The surface to be covered is a mostly helical face of a CYTH domain-containing protein from Trichococcus, with a mix of aromatic, aliphatic and charged side chains.

Target sequence: MLNVDMIEYYFSLQYKLPNARLRVLQYREEFYRNQTLHSYFTYSEGRWMVRGFRQDVQVVNLLDTLLALERYIEILEFKLKHFRLFLQELPREDRVMLNKKYFHKRELPDTENLRNVEKLCFSEVQEIEEAACFRFKFYEMPDFLIEAAEILDLEDENFTESFSVNFAAMLELLGVGSE

The binder is a 66-residue minibinder with two helices joined by a loop.

Starting sequence: MSSEILKLLAKLEKLFLELENIDDDDDDDDDDSSDLIDKAFDVMDDVDKAIRKEQIKQQKKNRKRK

The predicted pose of the binder on its target:
């Protein structure tokens, strides 16, 4: 990613992460609604555990997919947590300037102040990216990141429309919209 | 399914719609998008907890059928 693209990516995580969390909840709920799979898996202490005897390829692949999605969400949460801490520690005027340019996509005058704040932002984002890489070791297993990104389809630039669709789908899965 | 989950999800959607509608003109920029974003993530954490609880509760019900 180019330097500007990397800053834009981190600002987009503020929208993309809630959407991704909803999609994982949807995927998990569909898993539960399969009564056969539900009989063989149970959730205990934040982990999936095999309750009964059943080992076939479809059941293992589904659990592996859920684990990959959850790990991907953890990586995004780590990145966004540290990025938001950086934004909170900036002076308000600097934070507002970055939000105008990268979150609201407004054109701003190219001032020395803007360039200085962008340099700080880019340096922080590079450090966060490196820290995520080492913490989650995804440079050793990059395939799970590619698979998770494809399943979650987080490249949608029309966030509000995508979120509303995912929100409605989640309500249907929870059985709430039928009242 | 919990009406609490419904209320939390509706609150989250409203916060993101407010974020989309923020107009950062020079004069009205006392509102910081970061404050709304912080609120949205606090709500999302509550959504996660509520849904996770409901899923565990449903698992306990299914265990009793055996």
């Amino acid at each position: 990613m180019l330097n500007v693209d990397m800053i834009e990516y981190y600002f987009s995580l503020q929208y993309k992460l809630p959407n991704a969390r909803l999609r994982v909840l949807q995927y998990r709920e569909e898993f539960y609604r399969n009564q056969t799979l539900h009989s063989y898996f149970t959730y205990s202490e934040g982990r999936w555990m095999v309750r009964g005897f059943r080992q076939d390829v479809q059941v293992v692949n589904l659990l592996d997919t859920l684990l990959a999605l959850e790990r991907y969400i953890e990586i995004l949460e780590f990145k966004l947590k540290h990025f938001r801490l950086f934004l909170q520690e900036l002076p308000r005027e600097d934070r507002v300037m970055l939000n105008k340019k990268y979150f609201h996509k407004r054109e701003l005058p190219d001032t020395e102040n803007l360039r200085n704040v962008e340099k700080l932002c880019f340096s922080e984002v590079q450090e966060i990216e490196e820290a995520a890489c080492f913490r989650f070791k995804f440079y050793e297993m990059p395939d799970f990141l590619i698979e998770a990104a494809e399943i979650l389809d987080l490249e949608d630039e029309n966030f509000t429309e995508s979120f509303s669709v995912n929100f409605a789908a989640m309500l249907e899965l929870l059985g709430v919209g039928s009242e | 399914m919990s009406s609490e989950i419904l209320k939390l999800l509706a609150k989250l959607e409203k916060l993101f719609l407010e974020l989309e509608n923020i107009d950062d003109d020079d004069d009205d920029d006392d509102d910081d998008s970061s404050d709304l974003i912080d609120k949205a993530f606090d709500v999302m954490d509550d959504v996660d907890k509520a849904i996770r609880k409901e899923q565990i509760k449903q698992q306990k019900k299914n265990r009793k059928r055996k």

All structures and binding outcomes here come from a model, and none has been measured. Each mutant is compared with the parent sequence, the best design up to that point. Substitutions always refer to the binder.

## Mutant 1: E20D and D48E

The model cannot place the starting binder reliably, so its Glu20 and Asp48 have no assignable partners. What follows from shortening one acid in helix 1 and lengthening another in helix 2?

Prediction: The mutant performs about like the parent sequence in silico and is set aside. Its placement stays uncertain, perhaps because the chemistry hardly changes.

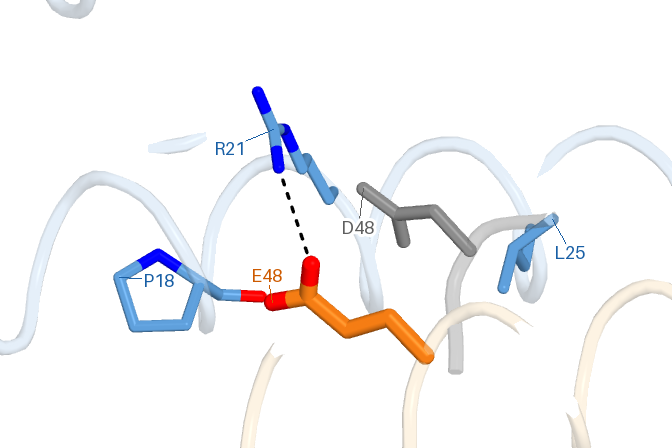
D48E is shown with the old side chain gray, the new one orange, and target Pro18, Arg21 and Leu25 blue. Each close-up shows one of several predicted models, with close polar atoms joined by dashes; the text follows the consensus of the predictions, so the two can differ.

## Mutant 2: E13P and R63N

Binder Glu13 in helix 1 and Arg63 in helix 2 also lack defined partners. What if they become proline and asparagine?

Prediction: By the model, binding is about as likely as before, and neither substitution is kept. There is still no settled position, so removing these charges seems insufficient.

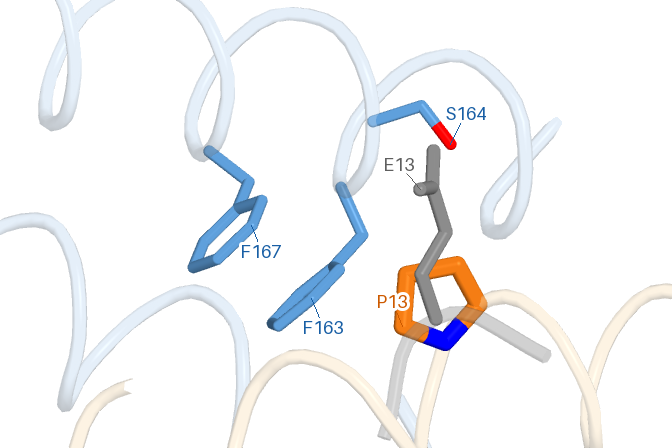
E13P appears with target Phe163, Ser164 and Phe167.

## Mutant 3: E13Y and S34F

What happens when binder Glu13 and Ser34, one on each helix and both without defined contacts, become aromatic?

Prediction: This mutant outperforms in silico and becomes the parent sequence. The binder now has a defined position. Its Tyr13 rests against target Phe163 and Ser164, while its Phe34 lies among target Arg84, Leu87, Gln88 and Arg95, with a backbone hydrogen bond to Arg84. The rings may anchor both helices by burying nonpolar surface, though their contributions cannot be separated.

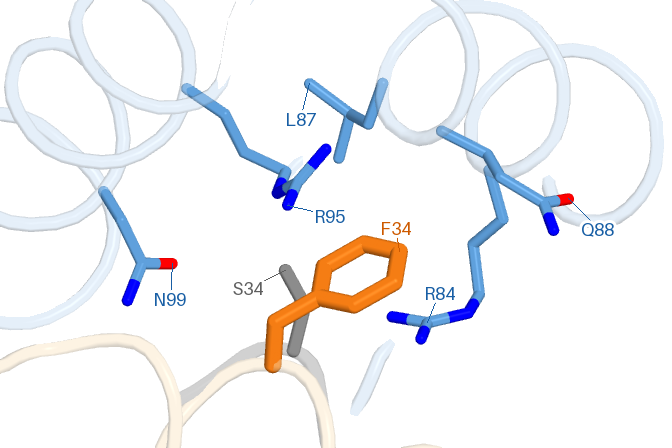
S34F is shown with target Arg84, Leu87, Gln88, Arg95 and Asn99.

## Mutant 4: L12V and D31W

Binder Leu12 touches target Phe163, and binder Asp31 forms a salt bridge with target Arg92. How do valine and tryptophan compare?

Prediction: They roughly match the parent sequence in silico and are not retained. Val12 meets target Phe167, Trp31 only grazes Arg92, and binder Leu17 and Glu20 lose target Thr160. The contacts do not explain why these losses cost so little.

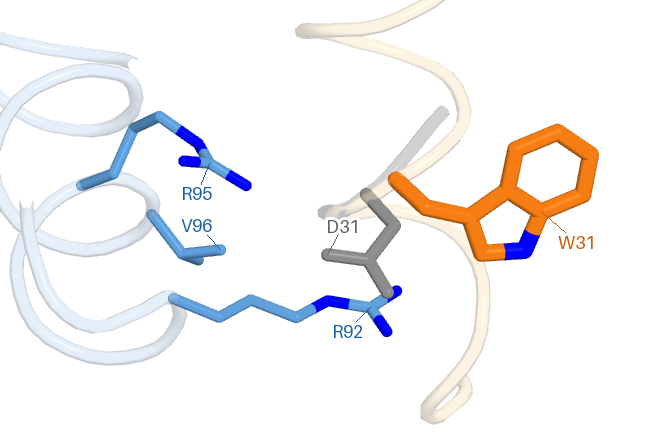
D31W is drawn beside target Arg92, Arg95 and Val96.

## Mutant 5: F16W and D27Q

Binder Phe16 sits against target Tyr15, Pro18 and Phe159, while binder Asp27 has no lasting partner. What do a larger ring and a neutral amide do?

Prediction: The model finds this mutant about equally likely to bind, so the parent sequence stays. Trp16 adds target Phe163, and Gln27 brushes target Lys100. The binder shifts: helix 2 gains contacts with target Leu17 and Arg21, while helix 1 loses contacts with target Leu22, Thr160 and Leu174. These changes may cancel.

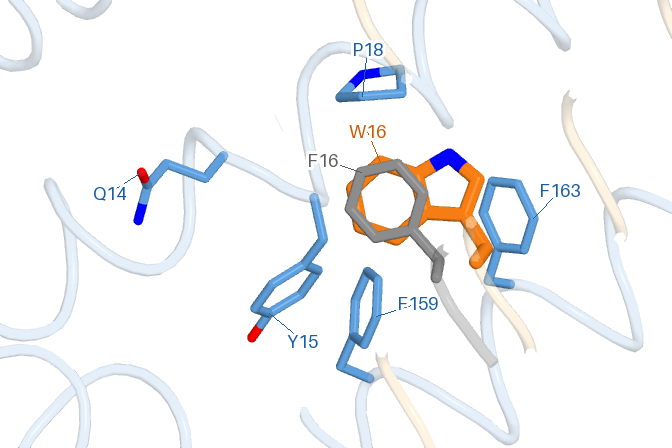
F16W appears among target Gln14, Tyr15, Pro18, Phe159 and Phe163.

## Mutant 6: D27N

Binder Asp27, early in helix 2, makes no consistent contact. Does neutralizing it alone matter?

Prediction: Performance in silico is essentially unchanged, and Asp27 stays. Asn27 finds no steady partner either, which probably explains the indifference.

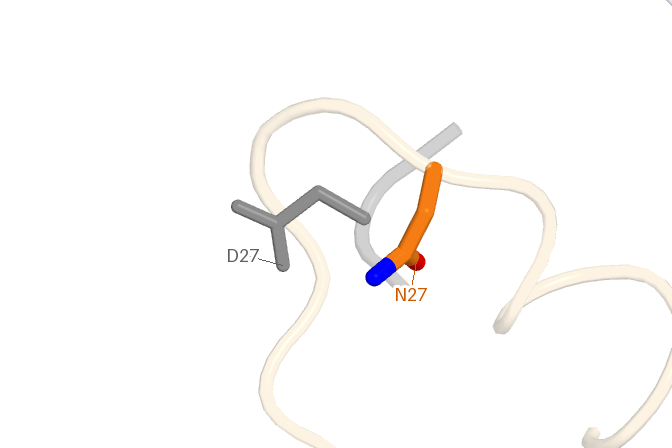
D27N is shown with the old binder overlaid on the new pose and no target residue near enough to draw.

## Mutant 7: L12M and I37W

Binder Leu12 contacts target Phe163, and Ile37 in binder helix 2 nestles against target Gln14, Arg84 and Phe103. How do methionine and tryptophan fare?

Prediction: The mutant is less likely to bind, by the model, and is dropped. It can no longer be placed reliably. Tryptophan may be too bulky for position 37, although Met12 could contribute.

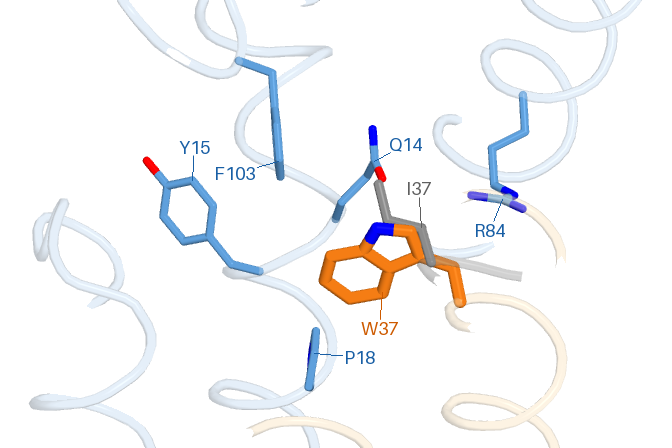
I37W is shown with target Gln14, Tyr15, Pro18, Arg84 and Phe103.

## Mutant 8: I22Y and D38E

Ile22 in the binder's loop skims target His104, and binder Asp38 pairs with target Arg84. What comes of enlarging both?

Prediction: The result is a near tie in silico, leaving the parent sequence in place. Tyr22 leans more fully on His104 and Glu38 keeps the salt bridge. Any gain may be offset as binder Asp48 nears the like-charged target Glu77 and helix 1 loses contacts with target Leu22 and Thr160.

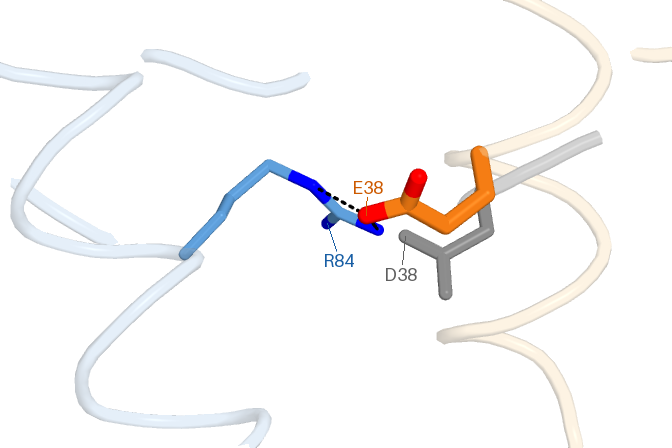
D38E is drawn with target Arg84.

## Mutant 9: D38N

What if binder Asp38, the salt-bridge partner of target Arg84, loses its charge but keeps its size?

Prediction: By the model, the mutant is about as likely to bind, and it is not adopted. Asn38 makes a backbone hydrogen bond with Arg84, while binder Phe34 and Ile37 lose touch with that arginine. The salt bridge appears dispensable here.

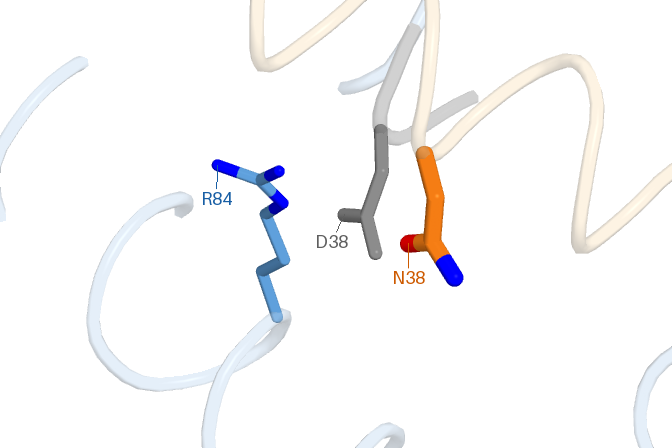
D38N appears beside target Arg84.

## Mutant 10: A10G and L19K

In binder helix 1, Ala10 lightly touches target Phe167 and Leu19 rests on target Phe103. What is the effect of glycine and lysine?

Prediction: The pair underperforms in silico and is discarded. The binder loses its defined position. Glycine may loosen the helix, lysine may put a charge into a nonpolar contact, or both.

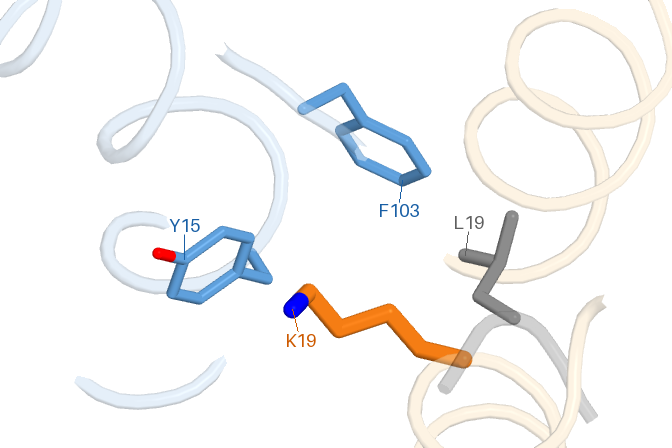
L19K is shown with target Tyr15 and Phe103.

## Mutant 11: M44L

Met44 in binder helix 2 lies against target Arg21. How does a branched leucine compare?

Prediction: Leucine makes the design more likely to bind, by the model, and enters the parent sequence. Leu44 reaches target Pro18 and Leu22 as well as Arg21, suggesting that its shape fits this largely nonpolar patch more closely. Other contacts rearrange, with binder Leu9 moving from target Leu22 to Met170 and binder Leu12 taking up Leu22.

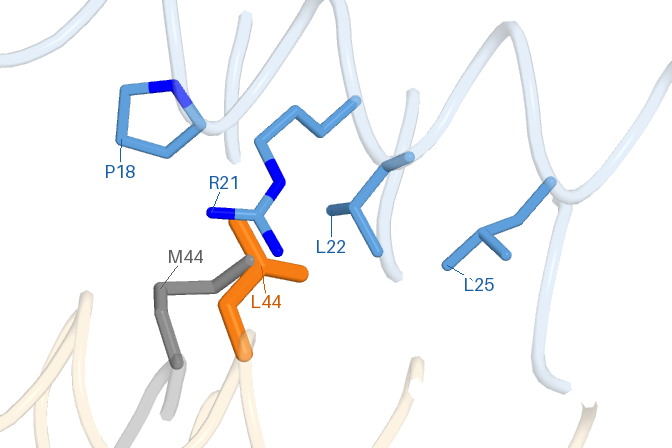
M44L is drawn among target Pro18, Arg21, Leu22 and Leu25.

## Mutant 12: Y13E and I37L

Binder Tyr13 now touches target Phe167, and binder Ile37 meets target Gln14 and Phe103. What if the first reverts to glutamate and the second becomes leucine?

Prediction: This mutant underperforms by a wide margin in silico and is rejected. No reliable placement remains. An acid probably suits the aromatic patch poorly, and leucine's different branching may also matter.

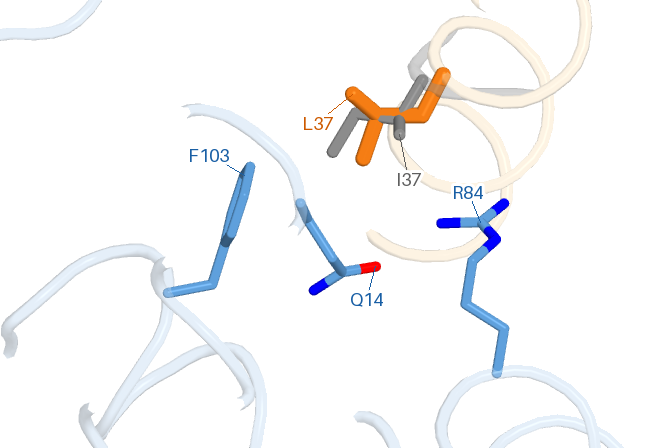
I37L appears with target Gln14, Arg84 and Phe103.

## Mutant 13: Y13L

What happens if binder Tyr13, next to target Phe167, is replaced by leucine alone?

Prediction: The two perform comparably in silico, and tyrosine stays. Leu13 contacts target Phe163 and Phe167, so nonpolar bulk seems to serve here even without a ring.

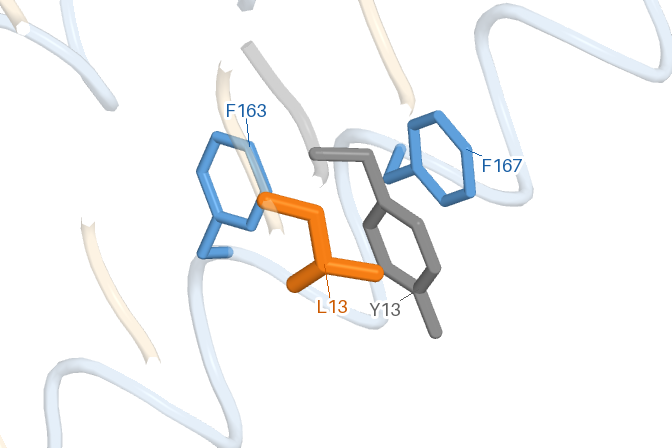
Y13L is shown beside target Phe163 and Phe167.

## Mutant 14: I37L and L44F

Binder Ile37 contacts target Gln14 and Phe103, while binder Leu44 covers target Pro18, Arg21 and Leu22. How does helix 2 respond to leucine and phenylalanine?

Prediction: Binding is far less likely, by the model, and the parent sequence stands. The binder's position becomes uncertain. Phe44 may crowd its patch, but I37L, shared with mutant 12, could be responsible.

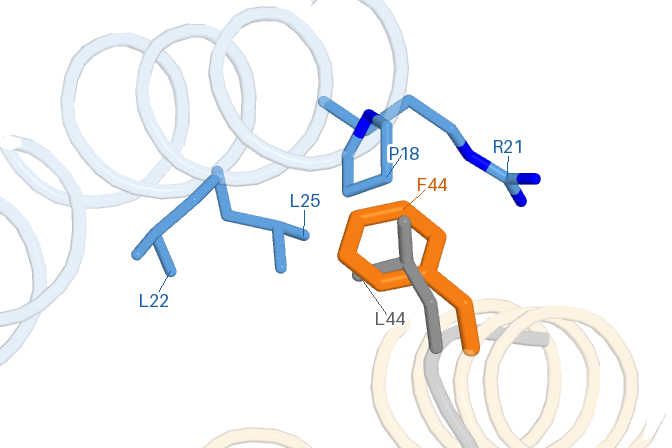
L44F is drawn with target Pro18, Arg21, Leu22 and Leu25.

## Mutant 15: F16L and I37L

Binder Phe16 lies against target Phe159 and Phe163, and binder Ile37 against target Gln14 and Phe103. What if both become leucine?

Prediction: The mutant greatly underperforms in silico and is not kept. Again the model cannot settle on a placement. Losing the ring may hurt, but the recurrence of I37L suggests that isoleucine's branch near the backbone matters, although that substitution is never tested alone.

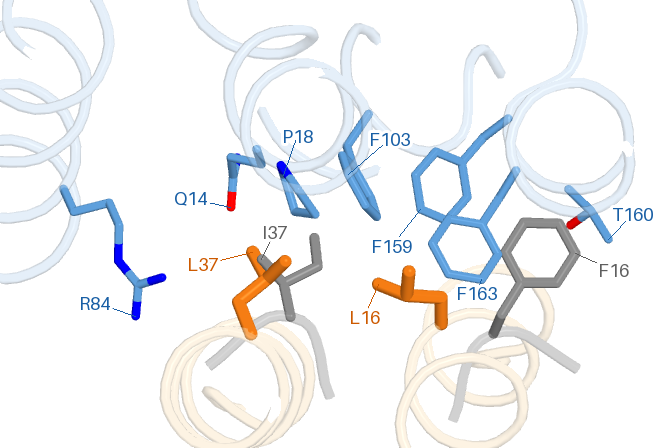
F16L and I37L appear with target Gln14, Pro18, Arg84, Phe103, Phe159, Thr160 and Phe163.

## Mutant 16: D30V and Q55R

In binder helix 2, Asp30 forms a salt bridge with target Arg92, and Gln55 just reaches target Arg28 and Tyr32. What follows from removing one charge and adding another?

Prediction: The combination outperforms in silico, and both substitutions join the parent sequence. Val30 settles against target Val96, Lys100 and His104, while Arg55 pairs with target Glu29 and lies along Tyr32. Binder Asp25 and Asp27 gain salt bridges to target Arg106 and Lys100, respectively. The interface seems to extend at both ends, and either substitution could account for the gain.

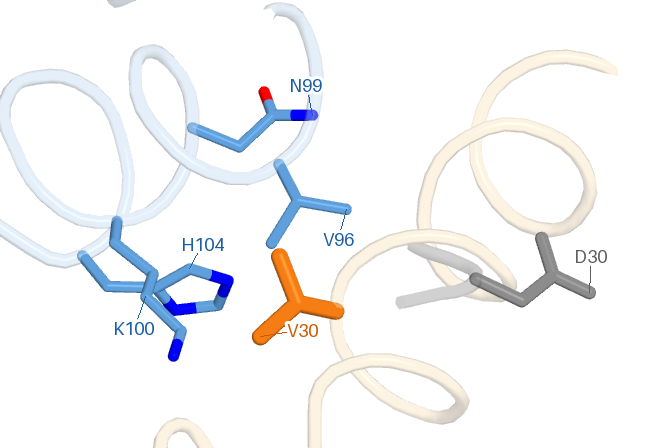
D30V is shown with target Val96, Asn99, Lys100 and His104, the old binder overlaid on the new pose.

## Mutant 17: L9F and I37H

Binder Leu9 touches target Phe167 and Met170, and binder Ile37 touches target Gln14, Arg84 and Phe103. How do rings fare at these positions?

Prediction: The model rates the mutant less likely to bind, so it is set aside. Phe9 adds target Leu22, His37 loses Arg84, and binder Glu20 and Phe34 lose packing against target Thr160 and Gln88, respectively. Histidine may be another poor match for isoleucine's shape, though Phe9 cannot be excluded.

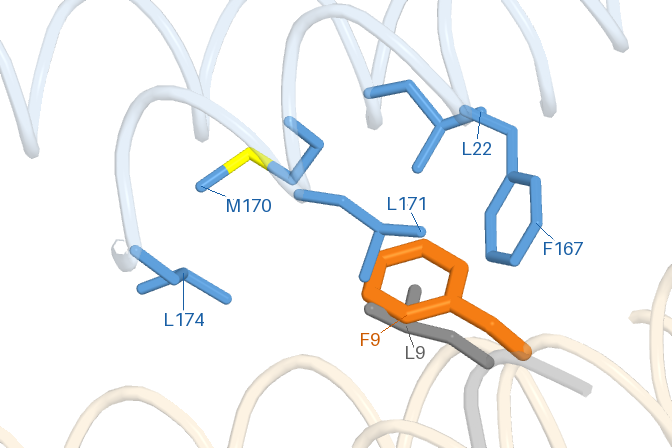
L9F is drawn among target Leu22, Phe167, Met170, Leu171 and Leu174.

## Mutant 18: D24V and I51A

Asp24 in the binder's loop touches target His104 and Arg106, making a salt bridge and a backbone hydrogen bond with the latter. Binder Ile51 meets target Leu25 and Glu29. What do valine and alanine do?

Prediction: Together they outperform in silico and are carried forward. Val24 keeps both neighbors without the polar bonds, and Ala51 keeps only Leu25. Binder Asp48 gains a salt bridge with target Arg21, and binder Arg52 no longer sits near the like-charged target Arg28. These indirect changes may explain the gain, which cannot be assigned to one substitution.

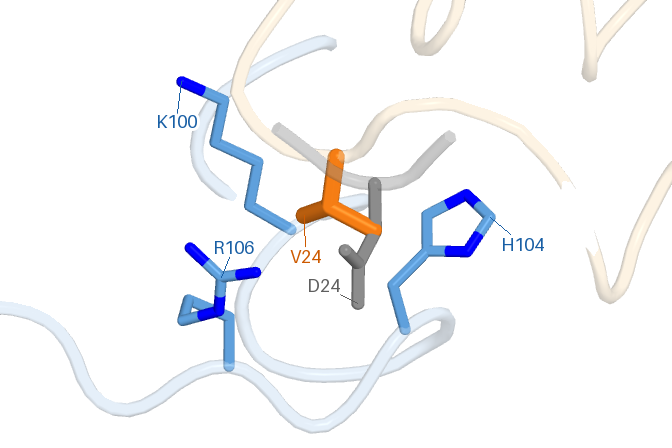
D24V appears with target Lys100, His104 and Arg106.

## What this target wants from a binder

The best design is mutant 18, which carries E13Y, D24V, D30V, S34F, M44L, I51A and Q55R. By the model, it is far more likely to bind than the start, and its interface is confidently predicted.

Final sequence: MSSEILKLLAKLYKLFLELENIDVDDDDDVDDSFDLIDKAFDVLDDVDKAARKERIKQQKKNRKRK

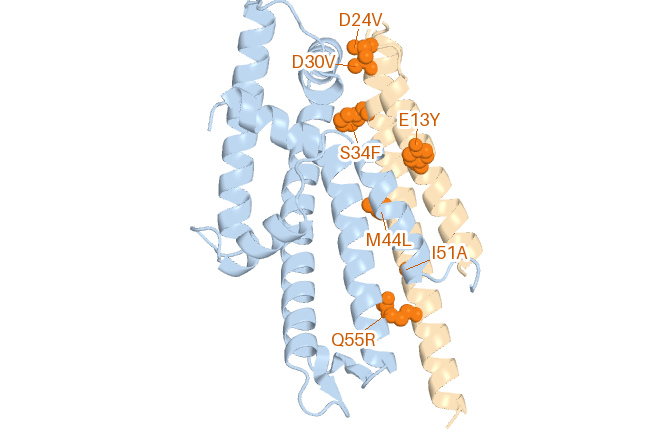
The whole final complex is shown with the target pale blue, the binder pale orange, and side chains that differ from the start as orange spheres.

On binder helix 1, the predictions favor a nonpolar face of Leu9, Leu12, Tyr13 and Phe16 against the patch around target Phe159, Phe163 and Phe167. Leucine serves about equally at position 13. On helix 2, they favor Phe34 near target Leu87, Ile37 near target Gln14 and Phe103, and Leu44 against target Pro18 and Leu22. Only the gain from Leu44 is isolated by a single substitution.

Around this core, the favored binder has valines at 24 and 30, alanine at 51, arginine at 55 opposite target Glu29, and acids facing target Arg21, Arg92, Arg95, Lys100 and Arg106. Individual salt bridges, such as that of binder Asp38, appear replaceable.

The predictions argue most consistently against replacing binder Ile37, since every mutant that does so underperforms, though always alongside a second substitution. With the same caveat, they disfavor charges at binder positions 13 and 19, glycine at 10, leucine at 16, and phenylalanine at 9 or 44.